Designing a minibinder for a Pseudoalteromonas histidine phosphatase family protein

The starting design is a small helical binder of 63 residues, set against a loop-rich patch of a histidine phosphatase family protein from Pseudoalteromonas. All structures and binding outcomes here come from computation, not measurement.

Target: MKKTLRLIRHAKSSWQEPMLHDIDRPLKPKGVRRAQALAKQLGTLPDTYVFTSPAKRALDTARILHTQCNMTKPIEIIQALYTFDAHDLLDCLHLLPDECNDVTVVGHNPALTTLVNHLSTVQFDNIVTAGYIELLLTVPHWHKLTMDTVSLQQVIFRPEL

Starting design: MTRKELRDLFKEYFEKTIGKFFNGDEAFDEFLERKFKNKKLEDLTKEEVEKLYVEFMEEYYDF

A model of the two together, with the target as the first chain:
Amino acid sequence: MKKTLRLIRHAKSSWQEPMLHDIDRPLKPKGVRRAQALAKQLGTLPDTYVFTSPAKRALDTARILHTQCNMTKPIEIIQALYTFDAHDLLDCLHLLPDECNDVTVVGHNPALTTLVNHLSTVQFDNIVTAGYIELLLTVPHWHKLTMDTVSLQQVIFRPEL
Amino acid sequence: MTRKELRDLFKEYFEKTIGKFFNGDEAFDEFLERKFKNKKLEDLTKEEVEKLYVEFMEEYYDF
Repeated sequence: MKKTLRLIRHAKSSWQEPMLHDIDRPLKPKGVRRAQALAKQLGTLPDTYVFTSPAKRALDTARILHTQCNMTKPIEIIQALYTFDAHDLLDCLHLLPDECNDVTVVGHNPALTTLVNHLSTVQFDNIVTAGYIELLLTVPHWHKLTMDTVSLQQVIFRPEL
Repeated sequence: MTRKELRDLFKEYFEKTIGKFFNGDEAFDEFLERKFKNKKLEDLTKEEVEKLYVEFMEEYYDF
């Protein structure tokens, strides 16, 4: 059973309240608009399972996508997705439920850029905020997610506003 | 204000808000060089320090 992995970097966050704890930093209005533009380009995704970092910027990005892509499954917050390390991120992905064949993950750089560069022959200097990477896993087990079992399907970095 | 005093404030802000050790001394020095070059730091208000911190963090900690 083939699996779709949708990796999304949270939308642009605000430093307007610089003394907030990092996990609590909200999206900028421009970031909200960019997440909405991404959702419009993606269209409807009713069957994807949604996992997000607990950081407010990631969770709010997931909420925008959830509403505007008509996602039907509840957003699940995974504490371990609040990481900037690619090995931590991969470990989280390896633990995804094998019955979930379409998965959307909202997370952080540099973990996302580094991981995608390890999984793909296409190399990115930077996965932008609200950036979207779609990977196809050709084996039925998330723990077998490697360079040899995935292929890059789609990249969306600057959807039209 | 001295460069050390400003760096100590950035370190304090970073460690309180990010919750990790600040190891960005080189990034801080490069930021100040671009921002002030050969000018002395003036006495900065709290608001001015916070604005500089925001500018620094947008480069240093874009996560």

The binder's first helix lies along target residues M19 to D22, and its third helix rests on the target's W15, P18 and M19. Its tail reaches a group of basic target residues, R9, K12 and R57, and the neighbouring F84 and P110. Each mutant is made from, and compared with, the best design so far, called the baseline. Edited positions always belong to the binder.

Q: The binder's terminal F63 rests against target F84, N109 and P110, while its backbone hydrogen bonds to target H10 and R57. What happens with F to L at position 63?

A: The edit is predicted to be damaging, and the model cannot place the mutant with confidence. Leucine is still hydrophobic, but probably fills this spot less well than a broad, flat ring.

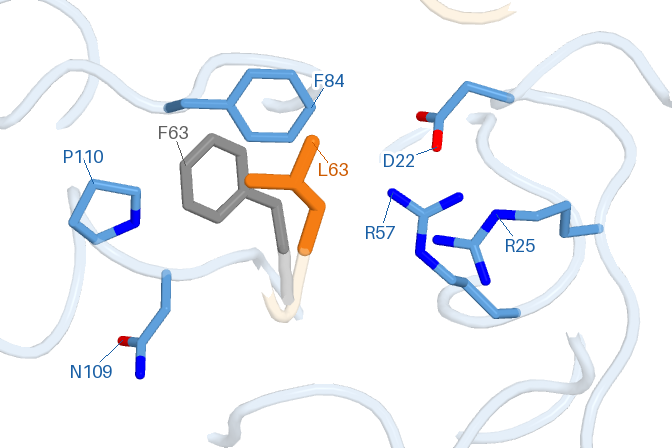
F to L at position 63 near target R57, F84, N109 and P110, with the old side chain gray, the new one orange and target residues blue. Only one of the repeated predictions is pictured each time, with dashes for its possible hydrogen bonds; the text goes by what most predictions agree on, which may be fewer bonds.

Q: In helix 3, E50 grazes target P18 and M19, Y53 lies against both, and E58 lies against target W15. What about E to D at position 50, Y to L at position 53 and E to L at position 58 together?

A: This combination is predicted to be severely damaging. No reliable binding arrangement emerges, and this mutant alone cannot show which edit is responsible.

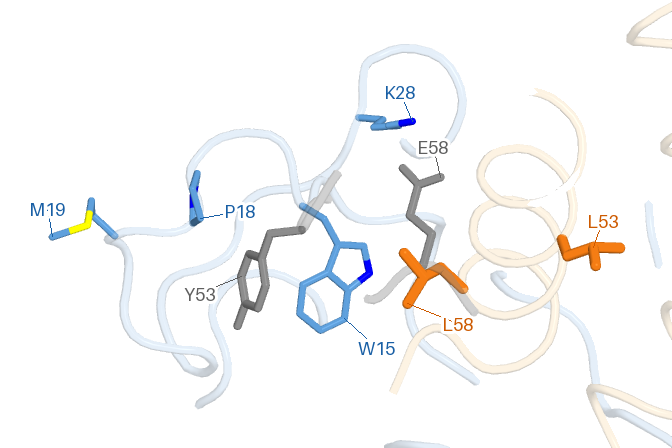
E to L at position 58 and Y to L at position 53, with target W15, P18, M19 and K28.

Q: K16, in helix 1, hydrogen bonds to target H21 through its backbone. How does K to Y at position 16 fare?

A: It is predicted to be tolerated, with no real change, so the baseline stays. The tyrosine keeps the backbone bond and adds packing against target M19 and H21, while the binder's Y53 loses touch with M19. Gain and loss may cancel.

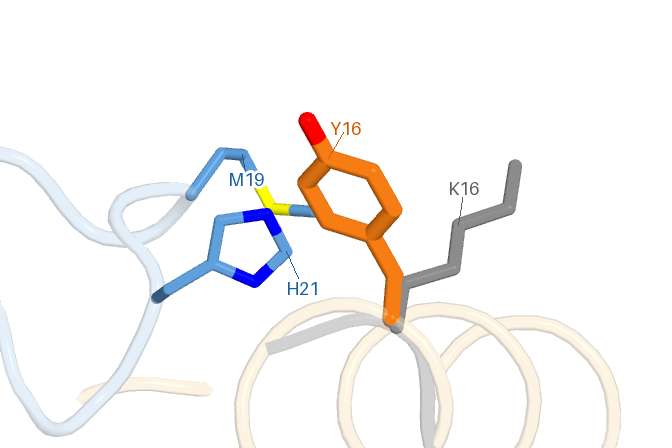
K to Y at position 16, with target M19 and H21.

Q: E50 sits at the fringe of target P18 and M19. What does E to Q at position 50 do?

A: The prediction is that it is tolerated, and the baseline is unchanged. Glutamine settles against target P18, but neither that contact nor the lost charge seems to count for much.

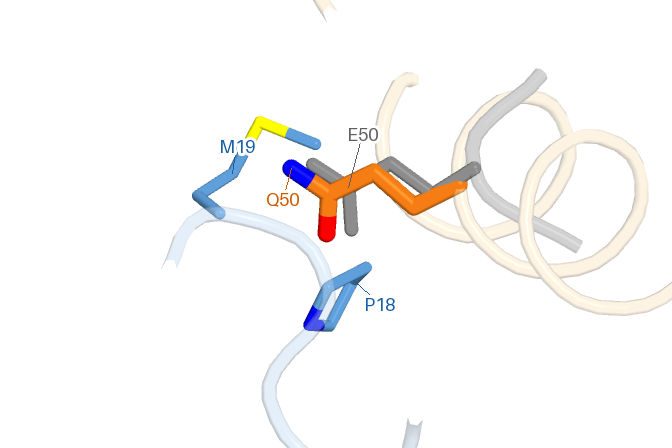
E to Q at position 50, with target P18 and M19.

Q: D62, in the tail, forms salt bridges with target R9 and K12 and a backbone hydrogen bond to R9. What about D to E at position 62?

A: Despite keeping the charge, this edit is predicted to be damaging, and the mutant's placement becomes uncertain. Salt bridges depend on geometry, and the extra methylene may carry the carboxylate past its partners.

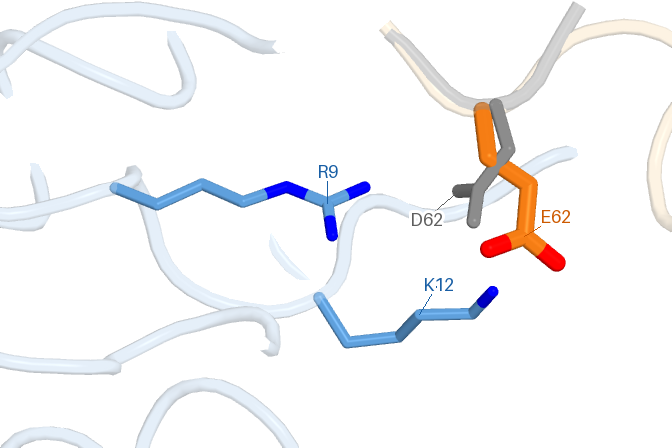
D to E at position 62, with target R9 and K12.

Q: V54, in helix 3, sits against target W15 and P18. What follows from V to P at position 54?

A: Proline is predicted to be damaging, leaving no trustworthy model of the complex. It lacks the backbone NH that a helix needs, so it may distort this stretch of the binding face.

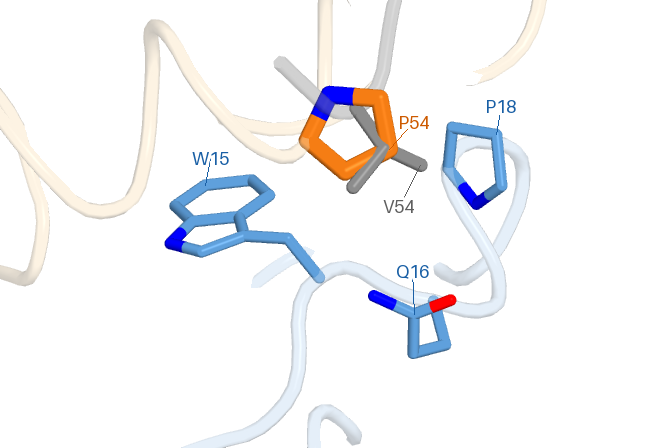
V to P at position 54, with target W15, Q16 and P18.

Q: The ring of Y53 covers target P18 and M19. How does Y to V at position 53 turn out?

A: The swap is predicted to be damaging, and the binder finds no convincing position. A short, branched valine probably cannot span the distance to these nonpolar target side chains.

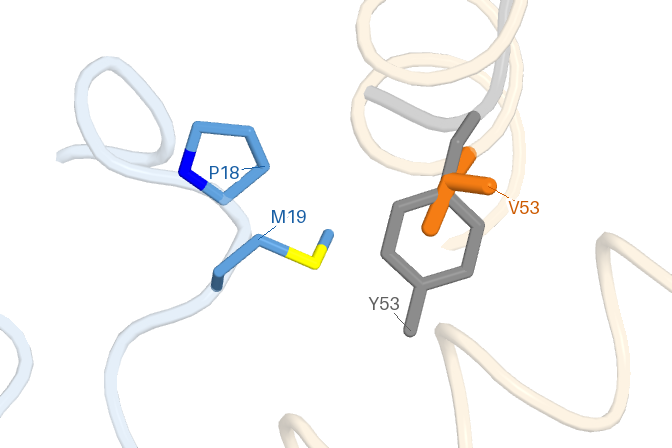
Y to V at position 53, laid onto the earlier design's pose, with target P18 and M19.

Q: E58 lies against target W15. What does E to L at position 58 do by itself?

A: It is predicted to be severely damaging, with no dependable fit to the target. This edit could therefore account for the earlier triple mutant's result. Leucine might seem a natural partner for tryptophan, but this part of the target is rich in basic residues and may favor a negative charge.

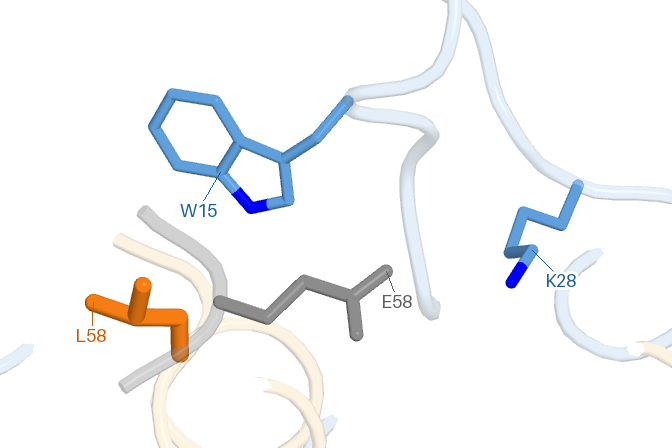
E to L at position 58, with target W15 and K28.

Q: The binder's M57 also leans on target W15. What about M to W at position 57?

A: Tryptophan is predicted to be damaging, and the model loses confidence in the complex. Flexible methionine can mould itself to the target's ring, whereas a large, rigid side chain may not find room.

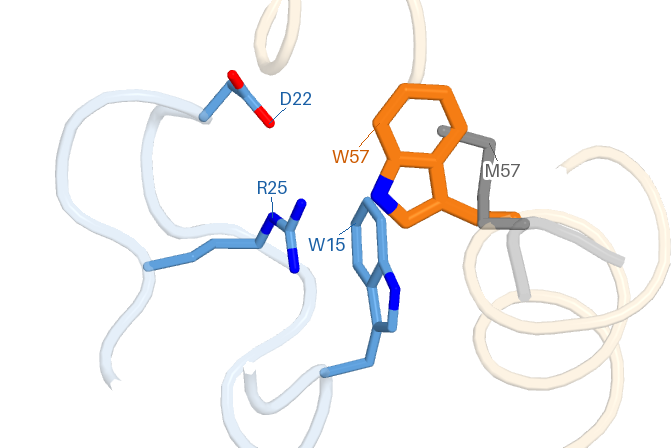
M to W at position 57, laid onto the earlier design's pose, with target W15, D22 and R25.

Q: Returning to V54 and its contacts with target W15 and P18, what happens with V to M at position 54?

A: The prediction here is severely damaging, and no clear binding position remains. Methionine suits helices well, so the likelier trouble is its length where the helix passes close to the target.

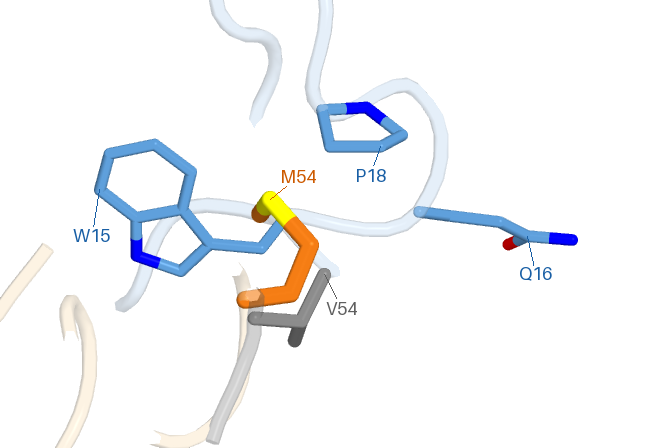
V to M at position 54, laid onto the earlier design's pose, with target W15, Q16 and P18.

Q: T17, in helix 1, touches target M19 and L20 and shares a backbone hydrogen bond with target D22. E50 skims target P18 and M19, and E58 meets target W15. What of T to F at position 17, E to K at position 50 and E to K at position 58?

A: Together they are predicted to be severely damaging, and the complex is poorly defined. Added bulk at 17 and positive charge near a basic surface are both plausible causes, but they cannot be separated.

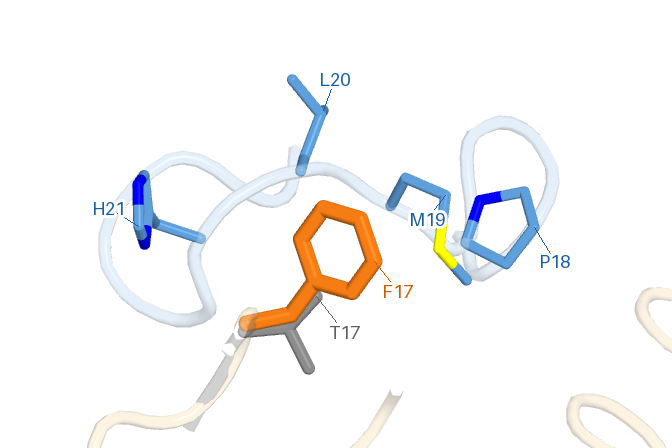
T to F at position 17, laid onto the earlier design's pose, with target P18, M19, L20 and H21.

Q: Y13 in helix 1 touches target M19, T17 lies along target M19 to D22, and F63 meets target F84, N109 and P110. How do Y to F at position 13, T to K at position 17 and F to A at position 63 fare?

A: The set is predicted to be damaging, with no secure placement. Losing the ring at 63 would agree with the leucine result, though either other edit may contribute.

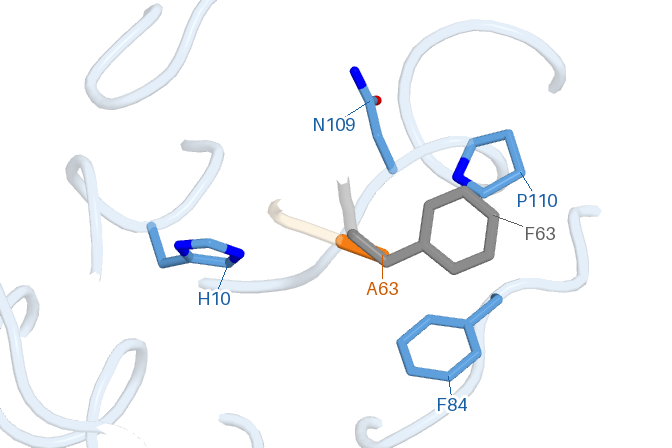
F to A at position 63, with target H10, F84, N109 and P110.

Q: K16 has its backbone bond to target H21, the loop residue K20 only brushes target F84, and Y53 covers target P18 and M19. What about K to Y at position 16, K to L at position 20 and Y to F at position 53?

A: This trio is predicted to be advantageous, and all three edits enter the baseline. Y16 keeps the bond and rests on target H21, the binder's L20 packs against target F84, and F53 only grazes target P18. The binder's E50 picks up target M19, while T17 loses target L20. The new hydrophobic contact with F84 is an appealing explanation, since the tyrosine made no difference alone, but no single edit can be credited.

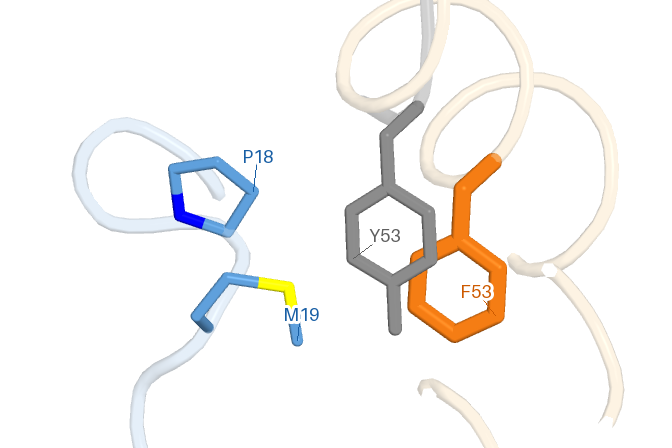
Y to F at position 53, with target P18 and M19.

Q: T17 now touches target M19 and retains its backbone bond to target D22. What does T to V at position 17 do?

A: Valine is predicted to be severely damaging, and the binder no longer docks convincingly. The two side chains have nearly the same shape, which points to a role for threonine's hydroxyl, although the modelled contacts do not reveal one.

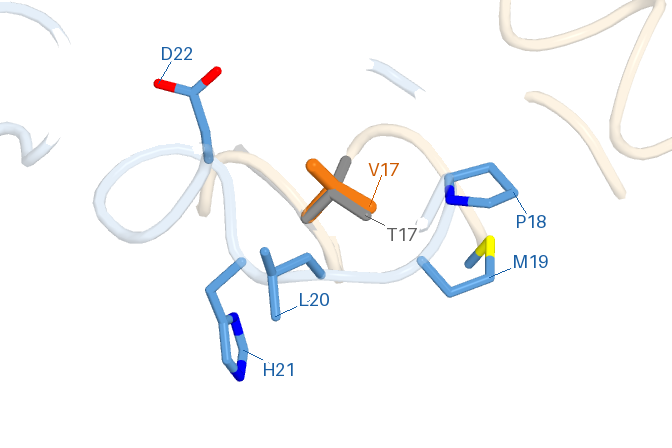
T to V at position 17, laid onto the earlier design's pose, with target P18, M19, H21 and D22.

Q: V54 still sits against target W15 and P18. What about V to G at position 54?

A: Glycine is predicted to be advantageous and joins the baseline. It makes only faint contact with either target residue, and the binder's E50 loses its contact with P18. Glycine usually weakens a helix, but here removing the side chain may relieve crowding, which also fits the result with methionine.

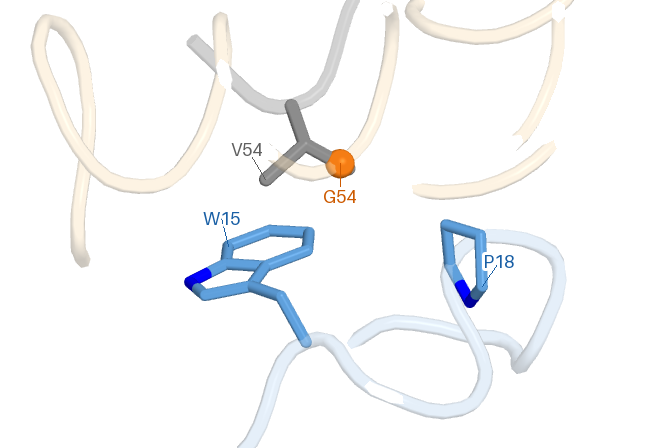
V to G at position 54, with target W15 and P18.

Q: K35, in helix 2, has no lasting contact with the target. What comes of K to E at position 35?

A: The charge reversal is predicted to be advantageous and is carried forward. Glutamate also stays clear of the target, so contacts do not explain the gain. A more negative binder may suit the basic site, or the binder's own fold may benefit.

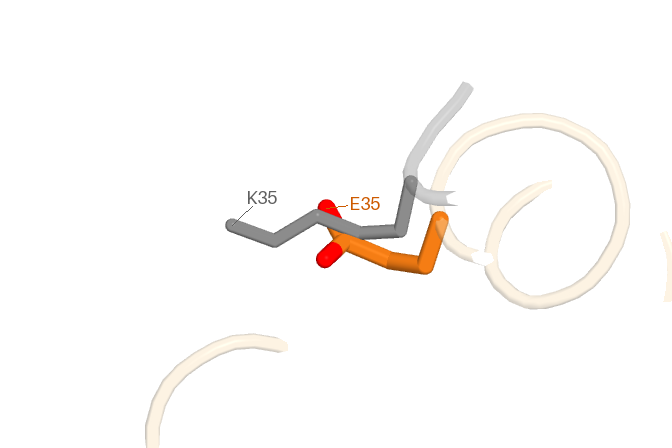
K to E at position 35, with no target residue close enough to be drawn.

Q: In this baseline, T17 touches target M19 and L20 and has its backbone bond to target D22. How does T to N at position 17 fare?

A: Asparagine is predicted to be severely damaging and is not kept. It preserves the D22 bond and adds a hydrogen bond to the backbone of target P18, while the binder's F63 gains contact with target N109. However, the packing on M19 and L20 disappears. Taken with valine, this suggests that the site needs both threonine's shape and its hydroxyl.

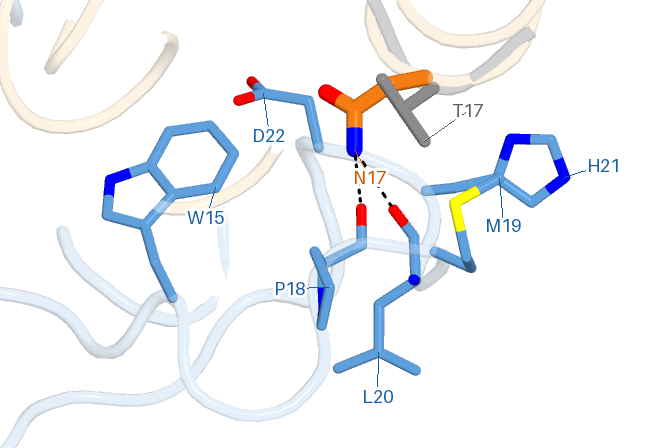
T to N at position 17, with target P18, M19, L20 and D22.

The best design overall carries K to Y at position 16, K to L at position 20, K to E at position 35, Y to F at position 53 and V to G at position 54. It is predicted to be far better than the start, with a confidently modelled interface.

Final design: MTRKELRDLFKEYFEYTIGLFFNGDEAFDEFLEREFKNKKLEDLTKEEVEKLFGEFMEEYYDF

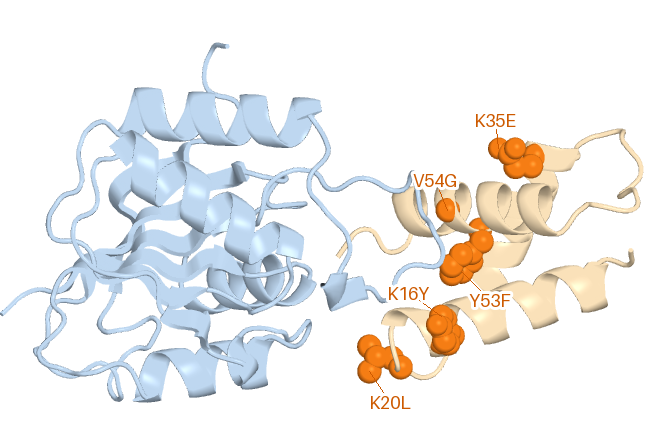
The whole final complex, with the target pale blue, the binder pale orange and side chains that differ from the start as orange spheres.

For this target, the predictions favor acidic side chains facing the basic residues. In the final model, the binder's D62 forms salt bridges with target K12 and R25, and its E58 pairs with K12 while lying against target W15. Beside them, binder position 63 favors an aromatic ring against target F84 and P110, with its backbone bonded to target H10 and R57.

Along the target loop from W15 to D22, the predictions favor threonine at binder position 17, a ring at 53, flexible methionine at 57 and glycine at 54. The binder's Y13 and I18 also contribute contacts, though neither is tested alone. Tyrosine at 16 and leucine at 20 belong to the best design without proven individual benefit, while glutamate at 35 is predicted to help from outside the interface. The edits to avoid are replacing T17, putting leucine at 58, lengthening D62, shrinking the rings at 53 or 63, placing proline at 54, and adding bulk at 54 or 57.